A binder for this site on bacterial dTDP-4-dehydrorhamnose 3,5-epimerase faces two kinds of chemistry. Hydrophobic side chains carried on loops need to be shielded from water, while the polar backbone nearby needs hydrogen-bond partners if it is covered. All structures and binding outcomes here are predictions, with no experimental measurements behind them.

Target sequence: MKEKEFGQDEGKKVVNNVILKTNIFDIKIHPLKKISDQRGMVMHMLRCDTSHFSKFGEVYFSTIKENATKAWKKHLFMTQNLAVPVGKIKLVCFDDRKNSFSYGLIDEIYLGIEHFYLVTVPPLIWYGFQGIGACESLIANCTDMPHDPNEVVRKSESDESIPYKWF

Starting nanobody: QVQLVETGGGLVQPGGSLRLSCTASGFTFSKWTMTWYRQAPGKQRELVAVINHNASRINYTDSVRGRFTISRDNTKNMVYLQMNSLKPEDTAVYYCNVINNESWGQGTQVTVSS

Modelled complex:
């Protein structure tokens, strides 16, 4: 209803909040809680009692250095729930699912301590990410199945079949 | 060396059904994810269905979900695709493959026309 208009109006008031501008219809973004006191903070990520939780598979962490790129992967079965509690990344997703409402579309999603959101990436979506903070970034991934390299398809970050170029 | 032989294609009317079979050899079939792809004339090959090693996880492209069923028989090294409620846009050559293998079999032609 309001995604494009909220993207313009809410996106301008929340332009530093890119969650209102997703182009791929089934990528979901949820704000995450940060709870602080004088000793530090607790950053909540994924709870089993939320409507967007399906099942627990695995939690793992990846790091990426500034300006480094890790792309492209497509998981055939695994749903990913991503958050970036340290640093800042650009997450890029590409939809090549034929007959998808968002076929051929690209999302660029900025994640980090100032954009603390859970991004759910469904199976069959190409994705990659680039470190854009001044330091190494930490990416947390909560999945709905154990990581299995036999369900991951890969393409080179320069592959021309994906209409995106990393700078 | 991986070998893949697809069978079961044919000519069928809209709304009809076909069952495709794929015989696989040259690798430990029971350890690997298997896929079905299709390619219409002048189009890129596209993923249709995928099934993991023990069939506990299955996925489909949206255009076939609810109409097509992938299955496997690890005792026979076979993967199947049951295609129901066929539409003209399902017309293509269908290929099976093991994940990340770059070689393709000859495929089997499926033609849906009145």
């Amino acid at each position: 209803m309001k995604e494009k208009e909220f993207g313009q109006d809410e996106g301008k008031k929340v332009v530093n909040n890119v969650i209102l501008k997703t182009n791929i219809f089934d990528i979901k973004i949820h704000p995450l809680k940060k709870i602080s006191d004088q000793r530090g903070m607790v950053m909540h990520m994924l709870r089993c009692d939320t409507s967007h939780f399906s099942k627990f598979g695995e939690v793992y962490f990846s790091t990426i250095k500034e300006n480094a790129t890790k792309a492209w992967k497509k998981h055939l079965f695994m749903t990913q729930n991503l958050a970036v509690p340290v640093g800042k990344i650009k997450l890029v997703c590409f939809d090549d699912r034929k007959n998808s409402f968002s076929y051929g579309l690209i999302d660029e999603i900025y994640l980090g301590i100032e954009h603390f959101y859970l991004v759910t990436v469904p199976p069959l979506i190409w994705y990659g990410f680039q470190g854009i903070g001044a330091c190494e970034s930490l990416i947390a991934n909560c999945t709905d199945m154990p990581h299995d390299p036999n369900e991951v398809v890969r393409k080179s970050e320069s592959d021309e079949s994906i209409p995106y170029k990393w700078f | 060396q991986v070998q893949l032989v697809e069978t079961g294609g044919g000519l069928v009317q809209p709304g009809g059904s076909l069952r495709l079979s794929c015989t696989a050899s040259g690798f430990t079939f029971s350890k690997w994810t298997m896929t079905w792809y299709r390619q219409a004339p002048g189009k890129q090959r596209e993923l249709v269905a995928v099934i993991n090693h023990n069939a506990s996880r299955i996925n489909y492209t949206d255009s076939v979900r609810g109409r097509f069923t992938i299955s496997r028989d690890n005792t026979k090294n076979m993967v199947y695709l049951q295609m129901n409620s066929l539409k003209p846009e399902d017309t293509a050559v269908y290929y099976c493959n093991v994940i990340n293998n770059e070689s393709w079999g000859q495929g089997t032609q499926v033609t849906v026309s009145s």

Residues are numbered sequentially along each chain, without an antibody scheme. The starting nanobody surrounds target F77 with T33 from CDR1 and V50, N52, R57 and N59 from CDR2, while its CDR3 meets target L76 and N150 to V153. Each variant is made from the baseline, the best design so far, and compared with it.

With N to R at position 59 and N to K at position 100, the predicted complex seems far more loosely bound. In the baseline, these asparagines hydrogen-bond to the target backbone at L76 and V152, respectively. Long cationic side chains may fit poorly there, but the variant has no reliable placement from which to read new contacts.

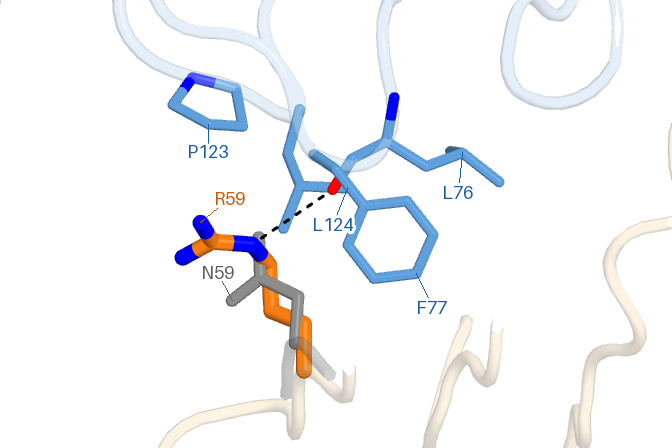
N to R at position 59, with the old side chain gray, the new one orange, and target L76, F77, P123 and L124 blue. Throughout, dashed lines are the polar contacts of just the one model drawn; only those that persist from model to model count as bonds in the text.

T to D at position 33 and R to D at position 57, placed in the baseline, shift predicted binding unfavorably. Both original residues touch target F77, and binder T33 also hydrogen-bonds to the backbone of target N150. The new geometry is uncertain, but burying carboxylates beside a phenyl ring is probably costly.

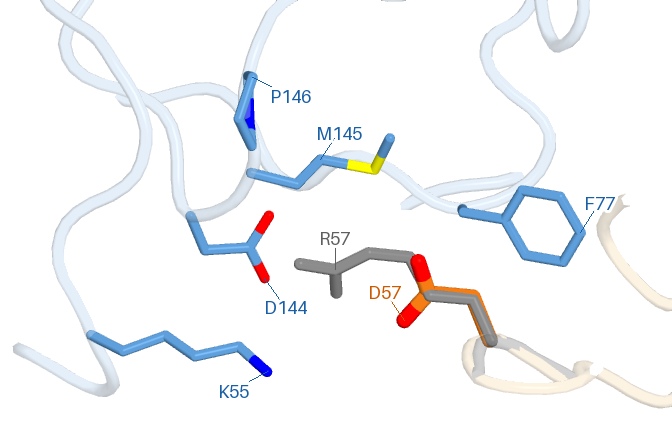
R to D at position 57, overlaid on the baseline pose near target K55, F77 and M145.

For W to Y at position 32 and N to Q at position 59, predicted binding is about steady. Binder Y32 only grazes target N150, where tryptophan rests against it. Binder Q59 loses the hydrogen bond to target L76, keeps F77 and reaches L124. That bond thus seems replaceable, but the baseline is retained.

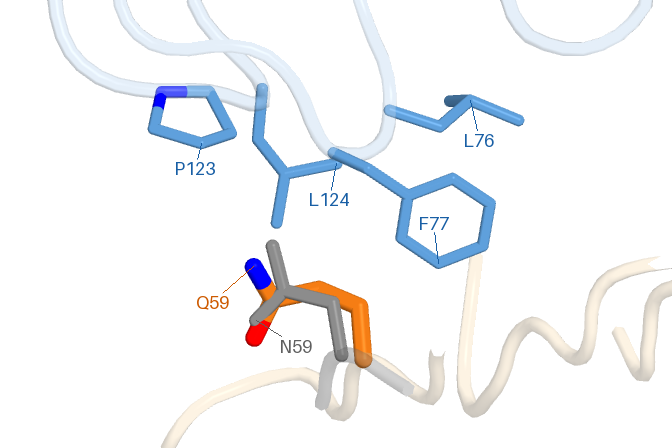
N to Q at position 59, beside target L76, F77 and L124.

Carrying V to K at position 50 and I to F at position 99, the modelled complex appears far less stable than the baseline. Both original side chains lie against target L76. No dependable pose emerges, though a charge and a rigid ring could each disturb this aliphatic cluster.

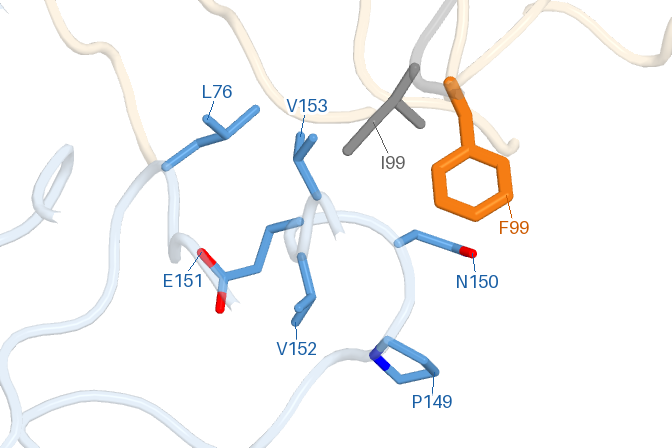
I to F at position 99, overlaid on the baseline pose near target L76 and V153.

With N to V at position 52 and R to D at position 57, the nanobody is expected to bind worse. Binder N52 touches target F77, and R57 spans F77 and M145. Aspartate should relieve repulsion from target K55, yet both variants containing it lose ground, so arginine's reach may matter more.

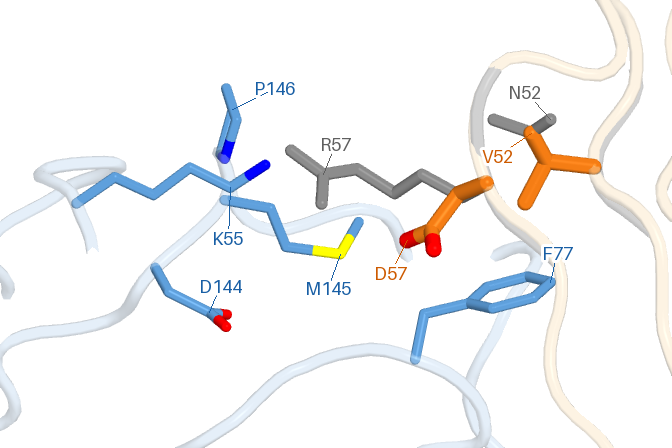
R to D at position 57 and N to V at position 52, overlaid on the baseline pose near target K55 and F77.

After N to L at position 59 and N to D at position 100, the interface is predicted to be less stable. Neither new side chain can donate a hydrogen bond as asparagine does. This may matter at target V152, although the new contacts are unresolved.

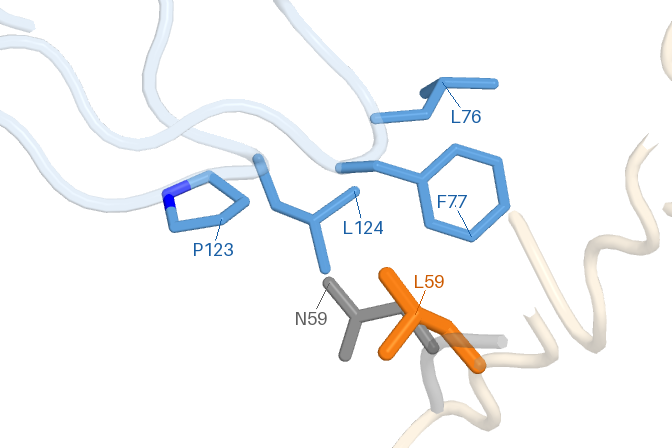
N to L at position 59, beside target L76, F77 and L124.

With W to I at position 32 and I to D at position 51, the modelled complex seems much more loosely bound. The ring that meets target N150 is removed. Binder I51 hardly reaches target F77, so any harm from aspartate may lie in the nanobody's own packing.

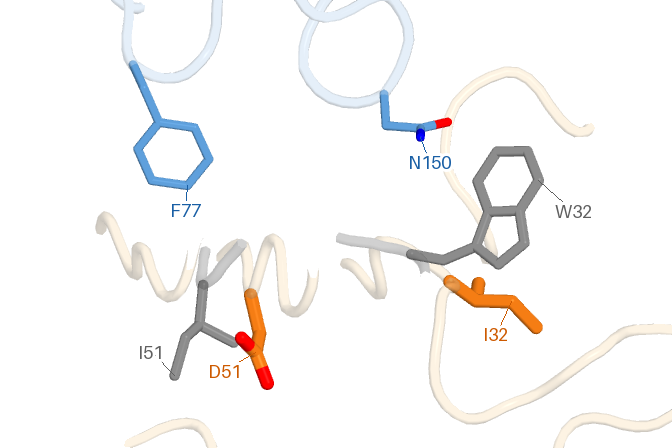
W to I at position 32 and I to D at position 51, with target F77 and N150.

Introducing V to I at position 50 and I to Y at position 99 shifts predicted binding sharply downward. Both mutations enlarge residues that sit against target L76. Crowding is a reasonable inference, without a trustworthy structure to confirm it.

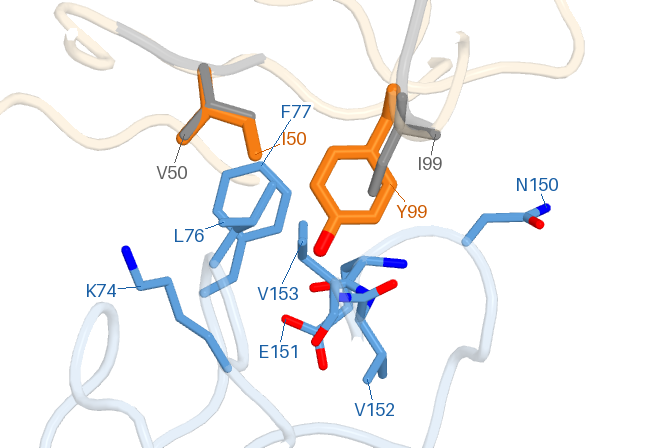
I to Y at position 99 and V to I at position 50, overlaid on the baseline pose near target L76, F77 and V153.

For T to N at position 33 and I to V at position 58, computed binding is far lower. Threonine offers both a methyl group and a hydroxyl, suiting its place between target F77 and N150. Asparagine may not serve both, though shortening binder I58, which only brushes F77, could also contribute.

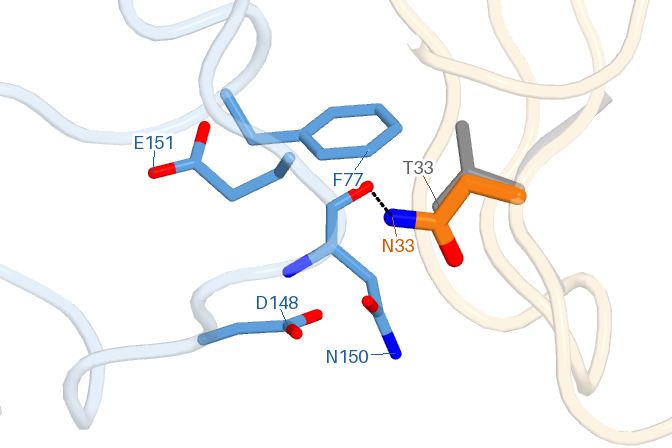
T to N at position 33, beside target F77 and N150.

Carrying V to L at position 50 and N to I at position 59, the predicted complex appears much less stable. Both original residues contact target L76 and F77. Added hydrophobicity is apparently not enough, even against nonpolar partners, perhaps because the shapes no longer match.

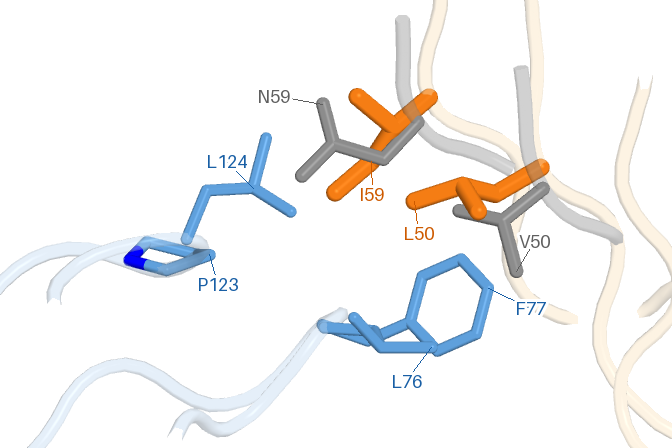
N to I at position 59 and V to L at position 50, with target L76 and F77.

With R to F at position 57 and I to G at position 58, the nanobody is expected to bind far worse. A ring may not follow arginine's path across target F77 and M145, and glycine may loosen CDR2. The variant cannot be placed firmly enough to tell.

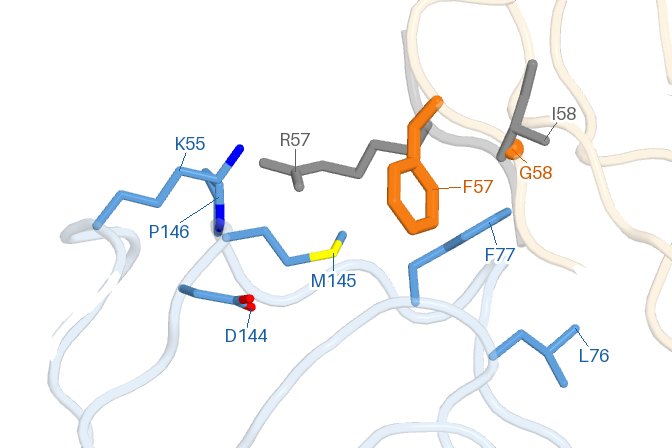
R to F at position 57 and I to G at position 58, overlaid on the baseline pose near target F77 and M145.

After T to V at position 33 and I to L at position 51, the modelled interface is far less stable. Valine keeps threonine's shape but lacks the hydroxyl for bonding to the backbone of target N150. That loss is a plausible cause, although the leucine's effect cannot be separated from it.

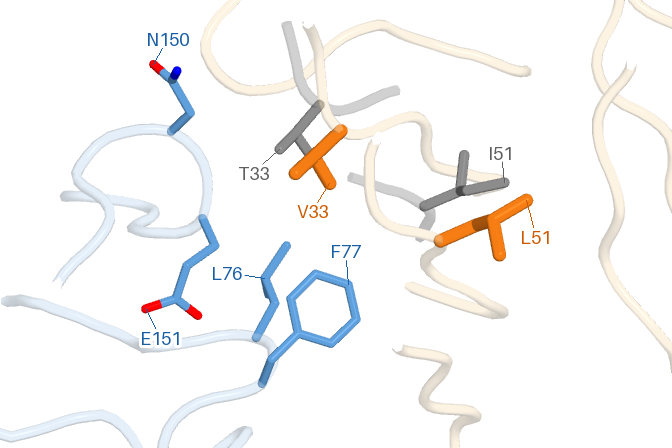
T to V at position 33 and I to L at position 51, with target F77 and N150.

With W to T at position 32 and V to I at position 50, the computed complex seems far more loosely bound. One mutation removes bulk near target N150, and the other adds it against L76 and F77. Every variant that enlarges binder V50 fares badly, suggesting little spare room, though each carries a second mutation.

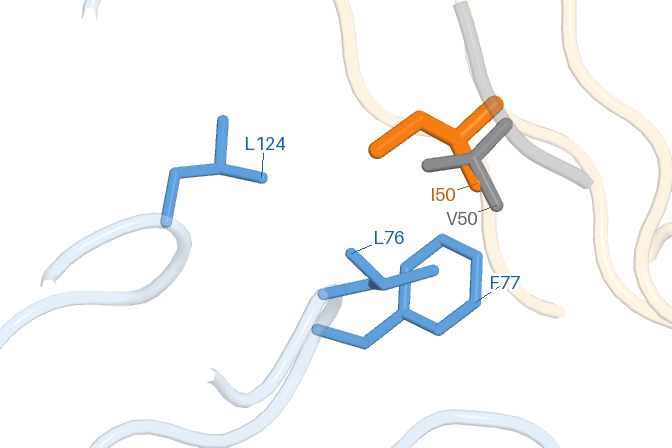
V to I at position 50, beside target L76, F77 and L124.

R to H at position 57 and N to Y at position 100 together shift predicted binding unfavorably. Histidine has less reach toward target M145, and tyrosine replaces the amide that bonds to target V152. Either could be responsible, since the resulting arrangement is unclear.

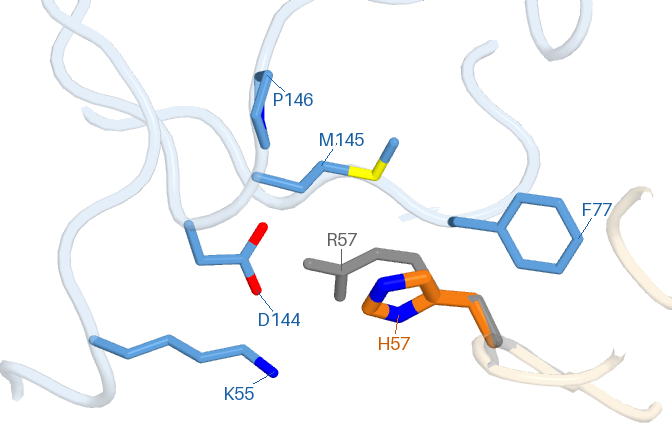
R to H at position 57, overlaid on the baseline pose near target K55, F77 and M145.

For I to T at position 58 and N to I at position 100, predicted binding is much lower. An isoleucine side chain cannot hydrogen-bond to target V152, while threonine may weaken the support beneath CDR2. No reliable pose tests either idea, and the starting design remains the baseline.

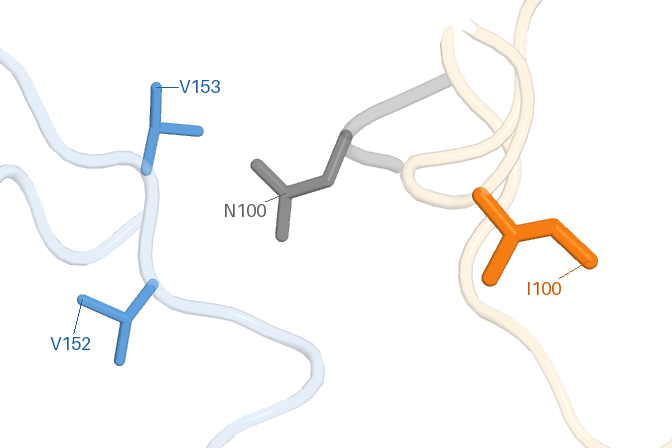
N to I at position 100, overlaid on the baseline pose near target V152 and V153.

Carrying W to R at position 32 and H to K at position 53, the modelled complex appears more stable than the baseline. Binder R32 makes less contact with target N150 than tryptophan does, and position 53 has no persistent target partner before or after. The contacts do not explain the gain. Both mutations enter the baseline.

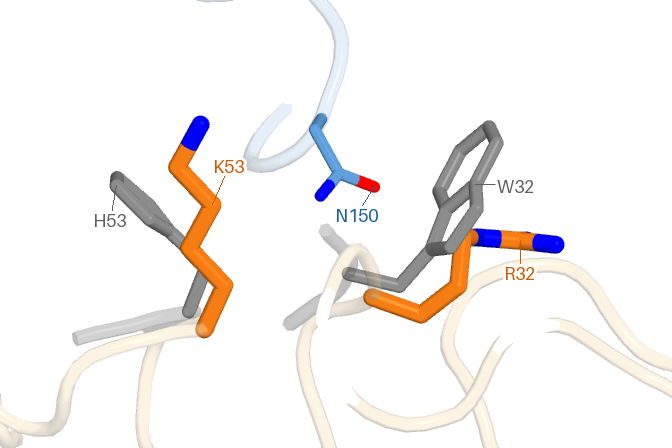
W to R at position 32 and H to K at position 53, with target N150.

With T to I at position 35 and A to G at position 55, the nanobody is expected to bind better than this new baseline. Binder T35 makes no lasting target contact, whereas I35 rests against target L76, plausibly extending the hydrophobic cluster. Position 55 has no stable contact either way, though glycine could help the loop turn. Both mutations are kept.

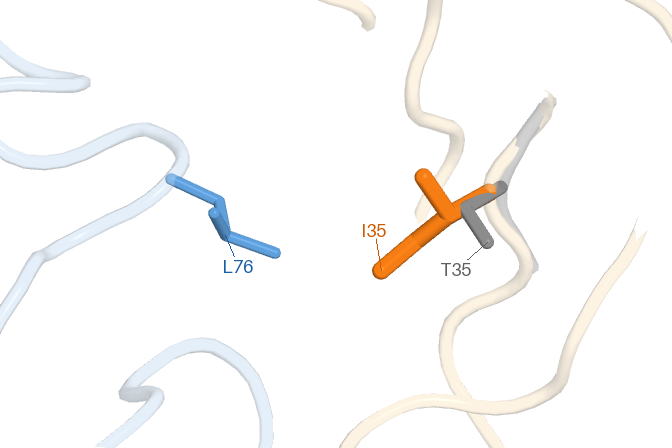
T to I at position 35, beside target L76.

The best design therefore carries R32, I35, K53 and G55. It is predicted to bind far better than the start, with moderate confidence in the modelled interface.

Final sequence: QVQLVETGGGLVQPGGSLRLSCTASGFTFSKRTMIWYRQAPGKQRELVAVINKNGSRINYTDSVRGRFTISRDNTKNMVYLQMNSLKPEDTAVYYCNVINNESWGQGTQVTVSS

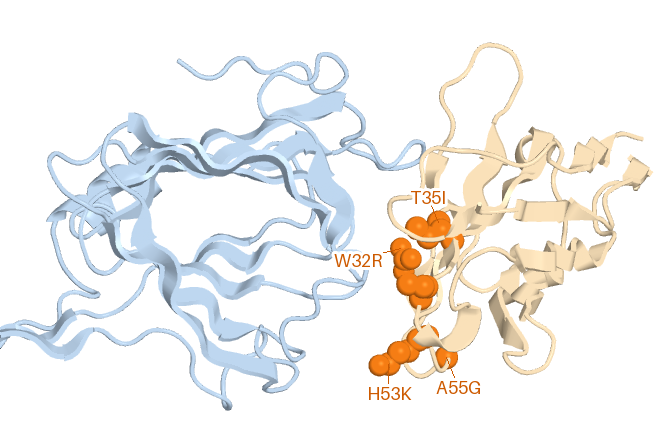
The whole final complex, with the target pale blue, the binder pale orange and side chains that differ from the start as orange spheres.

The predictions favor a binder that fits closely around target L76 and F77. Aliphatic side chains at binder positions 35, 50 and 99 cover the leucine, with compact valine preferred at 50. Binder T33, N52, the long R57 and an amide at 59 surround the phenylalanine. Small polar side chains, binder T33 and N100, hydrogen-bond to the target backbone at N150 and V152. Around this core, the backbone of binder K31 bonds to target N150, and framework residues E46, L47 and S63 touch target K98, L124 and N99, respectively.

Because the mutations come in pairs, rules for single positions remain inferences. The predictions argue against extra bulk at binder position 50, aromatic rings at 99, shorter side chains at 57, loss of the polar groups at 33 and 100, and disturbance of I51 or I58. They favor preserving the central contacts, varying peripheral loop positions and adding nonpolar surface where it can reach target L76.